The target is an STY0301 family protein from Paraburkholderia.

Target sequence: MVKSNLFAVAVIASLGAALTNQACATELTCLPSISVNESLSQPISQEWTPQVDTSPRFLQGITFFDDDPKKNASIVPTSDTALTGHDRIARWRFRSSGIPVWLGCRYEGTGIVLTRQLPASYKECQLVYGPDGVVKKISCD

Starting nanobody, numbered sequentially like the target: QVQLVESGGGLVQVGGSLRLSCVVSGSIYGPYTMGWYRQAPGKRREMVADISSSGIAIYAGSVKGRFTISRDNAKKTSYLQMNNVKPEDTGVYYCRLSAAVDYWGQGTQVTVSS

Computed backbone of the complex, before any changes:
């Protein structure tokens, strides 16, 4: 005759931490201006003297390229709507195609576009811009 | 929302003329340029002509003297007058508007036949 008293150990209820995988928007920056040296690509008659404007070239706007910028295939905004304070917001939603997207920064008075490839993880980007067309904020997530 | 709609494309005989139009709807902040680009099959999209908000036009060397870009700011419309067309002018012609944001039309086909 064996008597054993077993007390049940209280079940510890573990509160599982909710893991949130929130994508954080990343701010991108175009240079606000660039310095450009210009020269003729072909000789001209000696009767002419070139004069070159060396003023800084200010940021005009942005372009998102669908693949290599040399293809010159830009992505049209998905929307471009009013925001408070007379600003506007343009939005781009990118295809999940494996084709890289490039940001291009465009500058006044020059054909130079500063381009960089975006991480494939970026699904969409947005631009906030002001009444004069001034680029205010670029962000992607 | 900004939209660009091209019209006037089609079939044209070598040496003939064609006029393309692009109408912009929606509000555009700031000064903007308007332009025409083209893409032939297997080729990159190339600039054909650009026109500034003040009416200064720039042309690709291949079309200078044959094509004329113009704009009507009140109608928010640009025009590309294509004269003396050549087989190499065949392609899809896209309207472009460039401000803080670039906008493109869907394109209109131009085919130059001999």
């Amino acid at each position: 005759m064996v008597k054993s008293n077993l007390f049940a150990v209280a079940v510890i209820a573990s509160l599982g931490a909710a893991l949130t995988n929130q994508a954080c928007a990343t701010e991108l920056t175009c240079l606000p201006s660039i310095s450009v040296n210009e020269s003729l690509s072909q000789p001209i008659s000696q009767e002419w003297t070139p004069q070159v404007d060396t003023s800084p070239r200010f940021l005009q706007g942005i372009t998102f390229f669908d693949d290599d910028p040399k293809k010159n295939a830009s992505i049209v905004p998905t929307s471009d709507t009013a925001l408070t304070g007379h600003d506007r917001i343009a939005r781009w939603r990118f295809r999940s195609s494996g084709i890289p997207v490039w940001l291009g920064c465009r500058y006044e008075g020059t054909g130079i576009v500063l381009t960089r490839q975006l991480p494939a993880s970026y699904k969409e980007c947005q631009l906030v811009y002001g009444p004069d067309g001034v680029v205010k904020k670029i962000s992607c997530d | 929302q900004v939209q660009l709609v091209e019209s006037g494309g089609g079939l044209v005989q070598v040496g003939g003329s064609l006029r393309l139009s692009c109408v912009v709807s929606g509000s555009i902040y700031g000064p903007y340029t308007m332009g025409w680009y083209r893409q032939a099959p297997g080729k990159r999209r190339e600039m054909v002509a650009d026109i500034s908000s003040s009416g200064i036009a720039i042309y690709a060397g291949s079309v200078k003297g044959r094509f004329t870009i113009s704009r009507d700011n009140a109608k928010k419309t640009s025009y590309l007058q294509m004269n003396n067309v050549k087989p190499e002018d065949t392609g899809v012609y896209y309207c472009r508007l460039s401000a803080a944001v670039d906008y493109w039309g869907q394109g209109t086909q131009v085919t130059v036949s001999s």

All structures and binding effects here are predicted by computation, not measured in a laboratory.

The first candidate carries Y29W and D102G. In CDR1, Y29 hydrogen-bonds to the backbone of target H86 and lies against H86–R88 and Y129–P131. In CDR3, D102 hydrogen-bonds to target T63 and salt-bridges R106. The pair is predicted to weaken binding greatly, and no reliable complex emerges. Tryptophan may be too bulky, or glycine may sacrifice needed polar contacts.

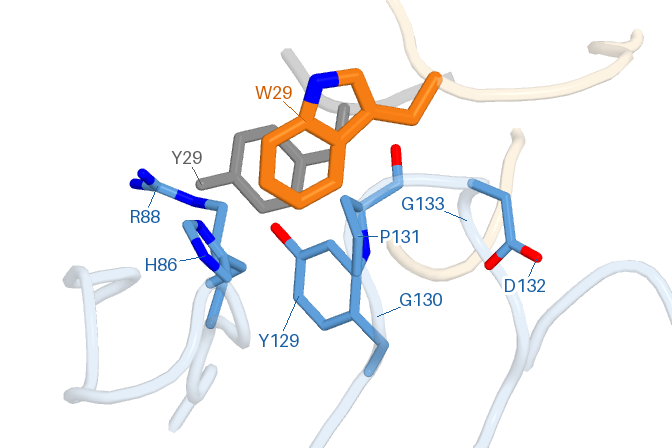
Y29W near target H86, R88 and Y129, with the old side chain gray, the new one orange and target residues blue. These views use one predicted model apiece and draw its polar contacts as dashes; only those that persist from model to model count as bonds in the text.

Next come G30F and A100L. The G30 backbone hydrogen-bonds to target P131, and the A100 backbone to target I62 and R106. This binder is predicted to underperform the baseline badly. Its placement is uncertain; larger side chains may prevent such close backbone approaches.

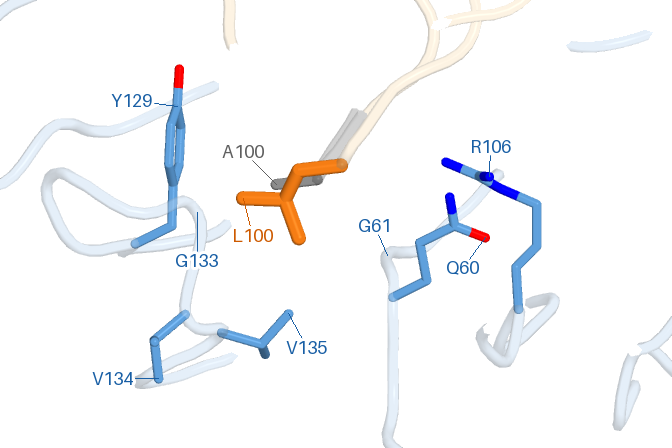
A100L near target R106, Y129 and G133.

S98A and A99V alter CDR3 residues that hydrogen-bond to target R106, the latter through its backbone. Per the model, they probably impair recognition. V99 keeps its bond, but A98 only grazes R106, and binder Y29 loses target D87. Removing the hydroxyl without adding packing may explain the cost.

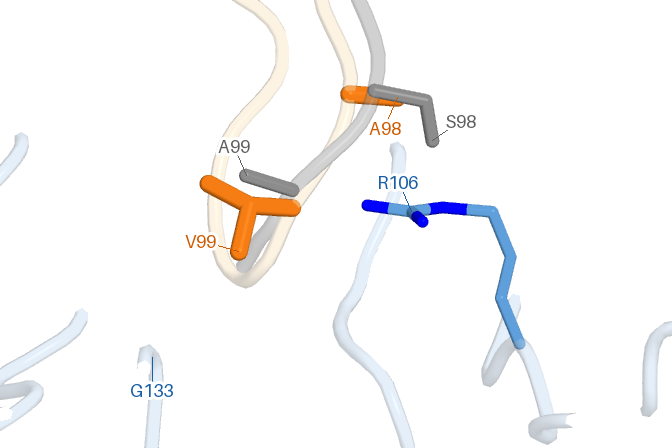
S98A and A99V near target R106 and G133.

Y29W returns with Y103V, replacing a CDR3 tyrosine that rests on target P77 and hydrogen-bonds to D80. The variant looks like a much worse binder than the baseline in prediction, with no dependable pose. Both W29 candidates fare poorly, though neither isolates the tryptophan.

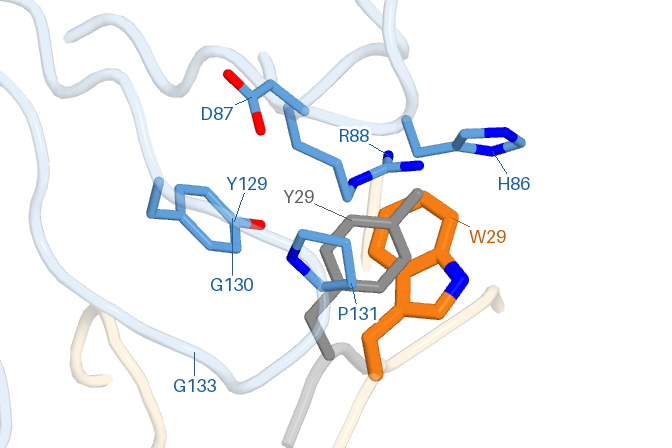
Y29W near target H86, R88 and Y129, with the variant overlaid on the earlier pose.

Y29F removes the hydroxyl from the ring beside target H86, while A99Y enlarges a residue whose backbone binds target R106. Together they weaken predicted binding. Y99 keeps that bond and packs against target Y129 and G133, while F29 merely brushes D132 and G133. The new tyrosine may displace CDR1.

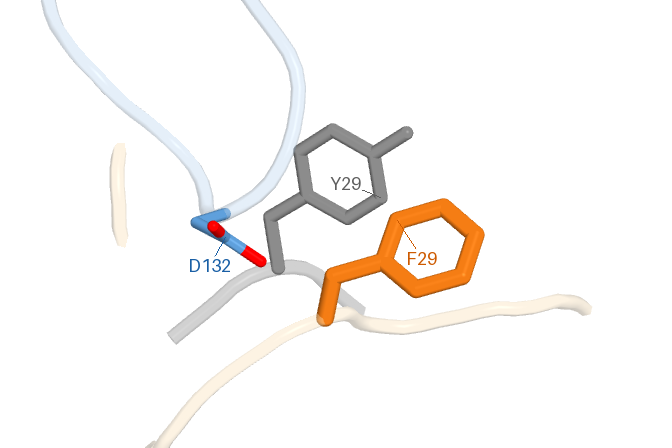
Y29F near target D132, with the old binder overlaid on the new pose.

I28F changes a CDR1 residue without steady target contact, and S98L removes the hydroxyl bonded to target R106. This binder is expected to outperform the baseline, and replaces it. L98 packs against R106, plausibly along its aliphatic stem, while F28 skims target D80, R88 and Y129. New hydrogen bonds join the binder's S27 backbone to target R88 and binder D102 to target S74, and binder Y103 gains target V76. D102 loses its salt bridge, but binder R96 also stops crowding the like-charged R106. Either mutation could drive the gain.

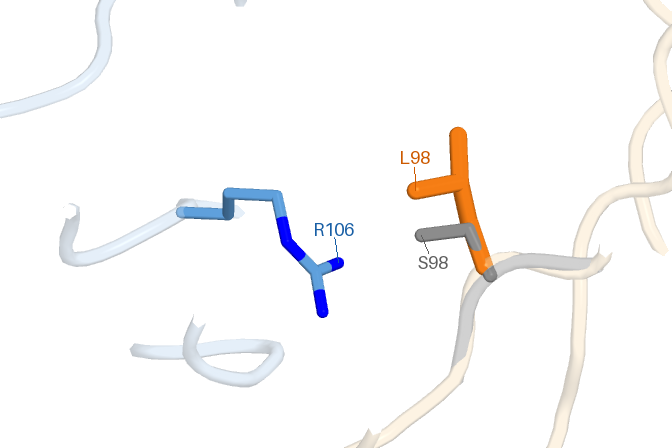
S98L beside target R106.

The next candidate combines Y29S, A99G and D102E. Y29 spans target H86–R88 and Y129–P131, the A99 backbone binds target R106, and D102 bonds to target T63 and S74. Per the model, the trio probably enhances recognition, and it becomes the baseline. S29 touches only target Y129 and P131, G99 and E102 preserve their hydrogen bonds, and binder G30 recovers its backbone bond to P131. Smaller residues may let the loops settle closer.

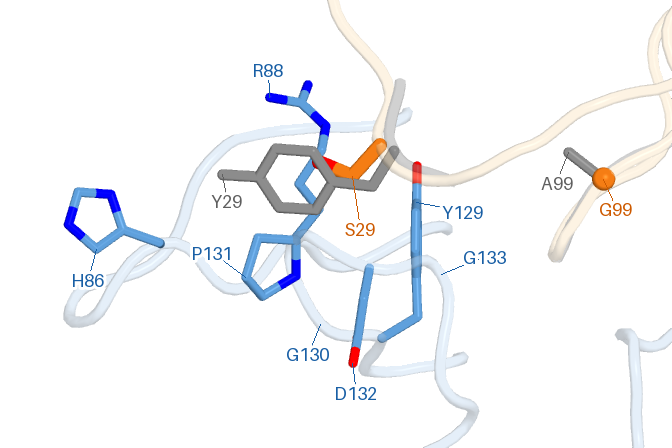
Y29S and A99G near target R88, Y129 and P131.

T33S trims a CDR1 residue with no lasting target contact, and V101A trims a CDR3 residue lying against target P77, W92 and Y129. The modelled variant looks like a better binder than the baseline, so both mutations carry forward. A101 keeps only W92, and S33 still makes no steady contact. Binder E102 gains packing with target T63, while binder S29 and A100 lose target Y129 and G133, respectively. These contacts do not readily explain the improvement.

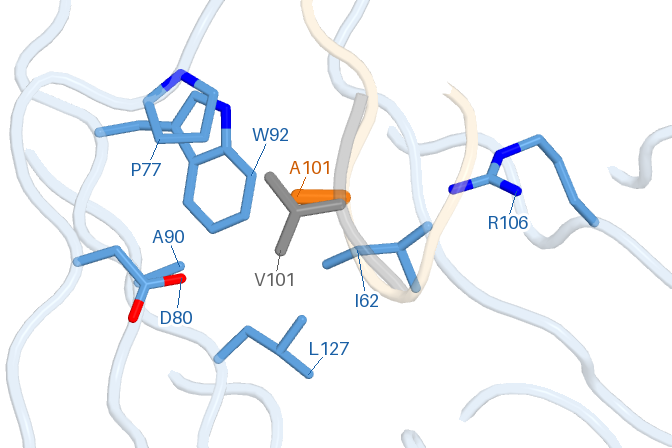
V101A near target P77, W92 and L127.

G30R and Y103F change the glycine bonded to target P131 and the tyrosine resting on target V76 and P77. They are predicted to weaken binding sharply. The pose shifts: R30 salt-bridges target E108 and bonds to the L59 backbone, and F103 moves to target Y129. Backbone bonds from binder S27 to target R88 and binder A100 to target R106 disappear, and the new salt bridge apparently cannot compensate.

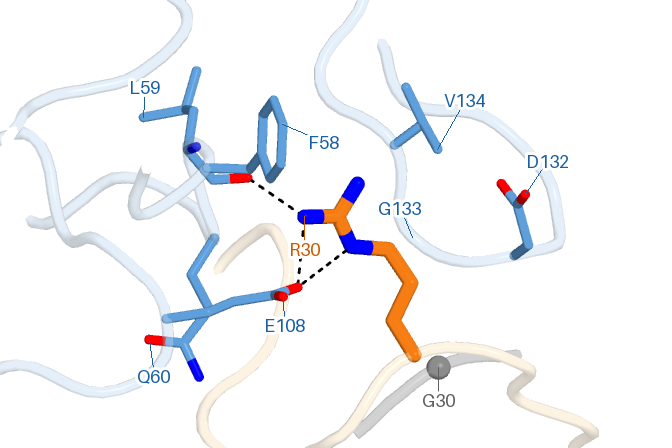
G30R near target L59, E108 and V134, with the old binder overlaid on the new pose.

P31V replaces a CDR1 proline that grazes target D132 and G133, and L98M replaces the leucine against target R106. This binder is computed to underperform the baseline. M98 still meets R106 and V31 brushes D132. Contacts explain little here, although both replacements are more flexible.

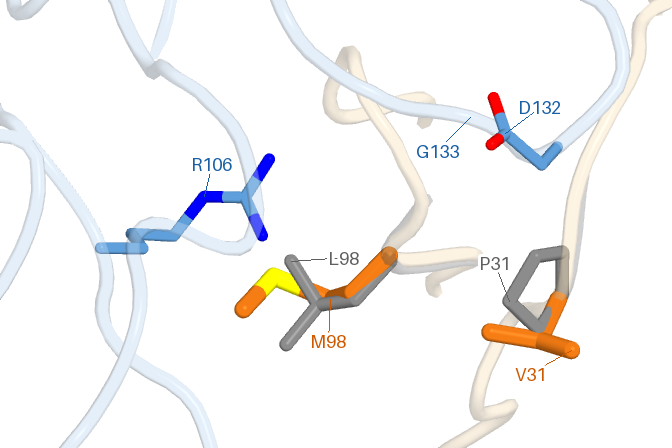
P31V and L98M near target R106, D132 and G133.

S27L and G30L alter CDR1 residues whose backbones bind target R88 and P131, respectively. Per the model, they severely impair recognition. L27 packs against R88, whose hydrogen bond passes to binder G26, but L30 makes no steady contact. Binder S29 loses target P131, and A100 loses its bond to target R106. A side chain at position 30 may push the loop away.

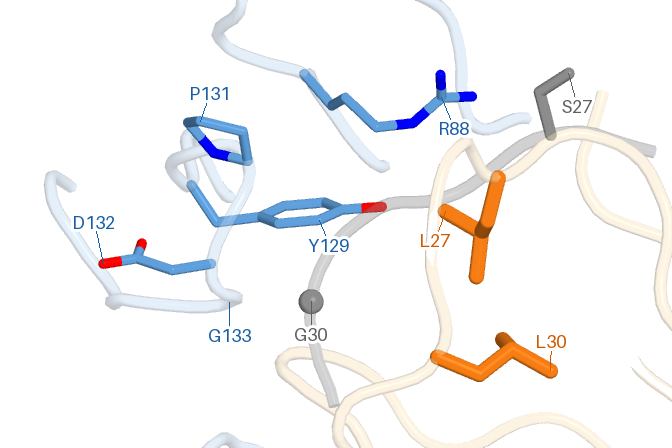
S27L and G30L near target R88, Y129 and P131.

S29T, L98V and A100G follow. S29 touches target P131, L98 covers target R106, and A100 packs against target Y129 while bonding to I62 and R106. The variant looks like a far worse binder than the baseline in prediction, and cannot be placed reliably. Valine may reach R106 poorly, while glycine removes a methyl and may loosen CDR3.

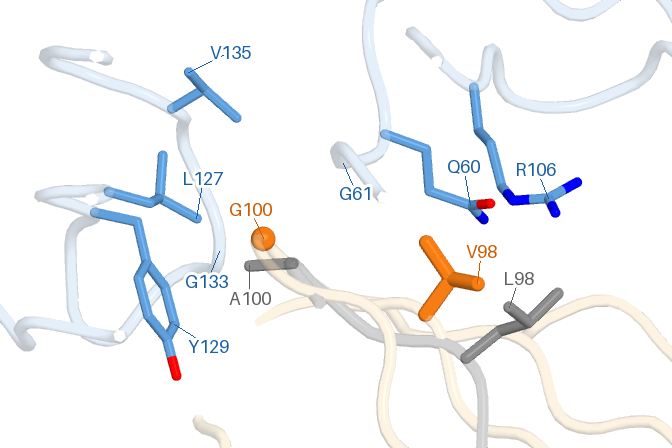
L98V and A100G near target R106, L127 and Y129.

S29Y restores tyrosine beside target P131, and Y103L removes the ring against target V76 and P77. The pair greatly weakens predicted binding, leaving no trustworthy pose. Earlier baselines accommodate Y29, which casts suspicion on L103, though the surroundings have changed.

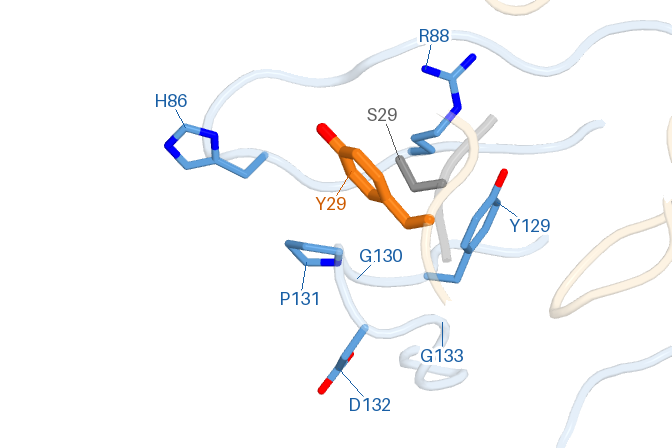
S29Y near target H86, R88, Y129 and P131.

Next are F28V, L98T and E102D. F28 skims target D80, R88 and Y129, L98 lies against target R106, and E102 bonds to target T63 and S74. This binder is predicted to fall far below the baseline. V28 has no steady contact, and binder S27 loses its bond to R88. T98 still touches R106, and D102 trades S74 for a salt bridge to R106. That bridge seems insufficient to offset the losses.

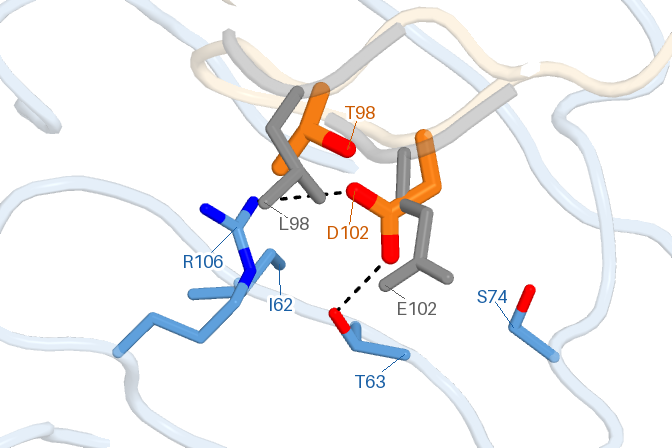
L98T and E102D near target T63, S74 and R106.

G30V and A101F enlarge the small residues against target P131 and W92, respectively. Per the model, they impair recognition drastically, and the docking is uncertain. Crowding at either site is plausible, especially since every G30 replacement so far accompanies a large predicted loss.

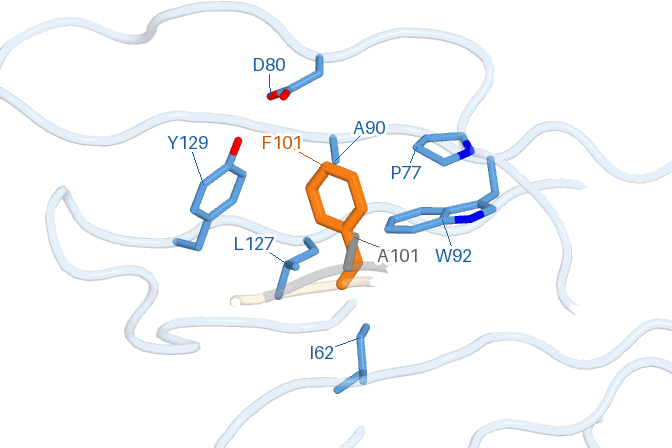
A101F near target P77, W92 and Y129.

S29P, P31L and Y103S come together. S29 contacts target P131, P31 brushes target D132 and G133, and Y103 covers target V76 and P77. The modelled variant looks like a much worse binder than the baseline, with no credible pose. Moving the proline may reshape CDR1, and serine cannot supply the ring's packing.

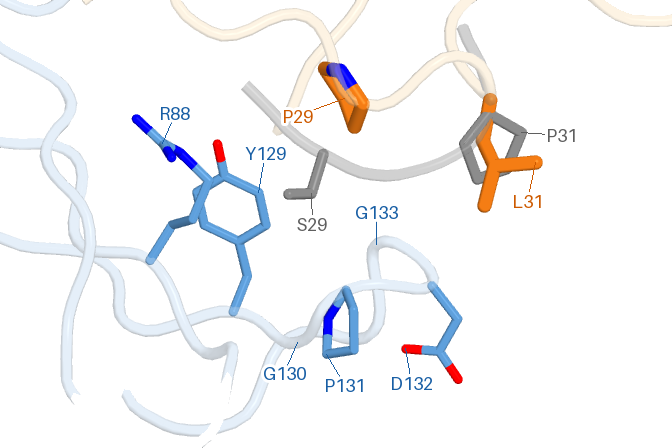
S29P and P31L near target Y129, P131 and D132, with the variant overlaid on the earlier pose.

L98V, A101D and E102D change residues contacting target R106, W92 and the T63/S74 pair, respectively. They are expected to weaken binding greatly, and no well-defined complex results. D101 would put a charge against the hydrophobic W92 and near target D80, a plausible penalty that this candidate does not isolate.

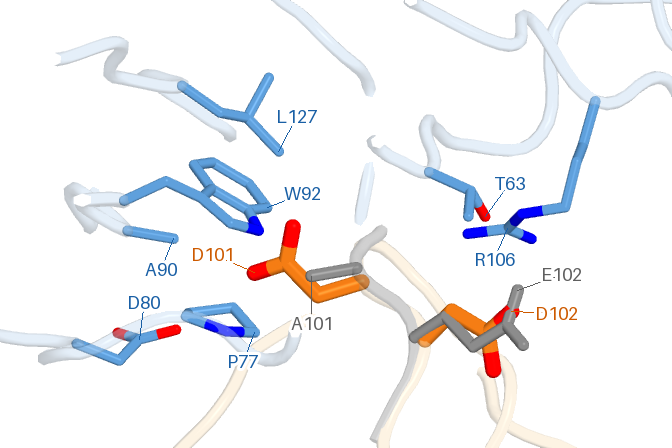
A101D and E102D near target T63, D80, W92 and R106, with the variant overlaid on the earlier pose.

The best design carries I28F, Y29S, T33S, S98L, A99G, V101A and D102E. It is predicted to bind far better than the starting nanobody, with a confidently modelled interface.

Its sequence: QVQLVESGGGLVQVGGSLRLSCVVSGSFSGPYSMGWYRQAPGKRREMVADISSSGIAIYAGSVKGRFTISRDNAKKTSYLQMNNVKPEDTGVYYCRLLGAAEYWGQGTQVTVSS

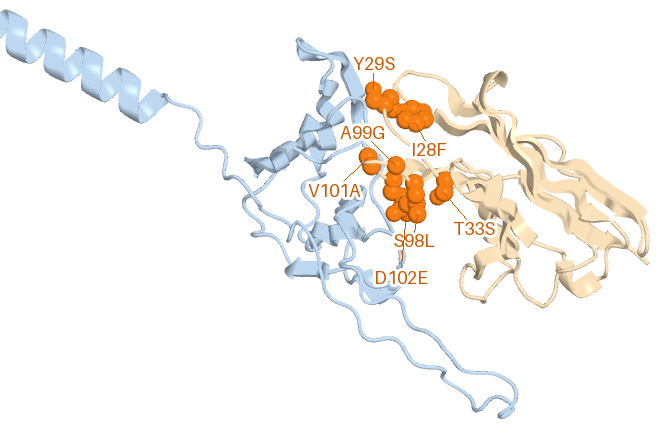
The final complex, with the target pale blue, the binder pale orange and mutated side chains as orange spheres.

The predictions favor small binder residues where the loops hug this target: S29 and G30 at target P131, G99 and A100 making backbone bonds to target R106 and, for A100, I62, and A101 against target W92. Around them, they favor leucine at binder position 98 along target R106, glutamate at 102 reaching target T63 and S74, and tyrosine at 103 over target V76 and P77. In CDR1, they favor keeping F28, P31 and the S27 backbone bond to target R88. Framework residues Q1, R44 and W104 add hydrogen bonds to target T78, K70 and S74, respectively.

Because mutations arrive in groups, individual preferences remain inferences. The predictions disfavor replacing binder G30, A100 or Y103, putting tryptophan at 29, adding a ring or charge at 101, and gaining a salt bridge at the expense of backbone hydrogen bonds.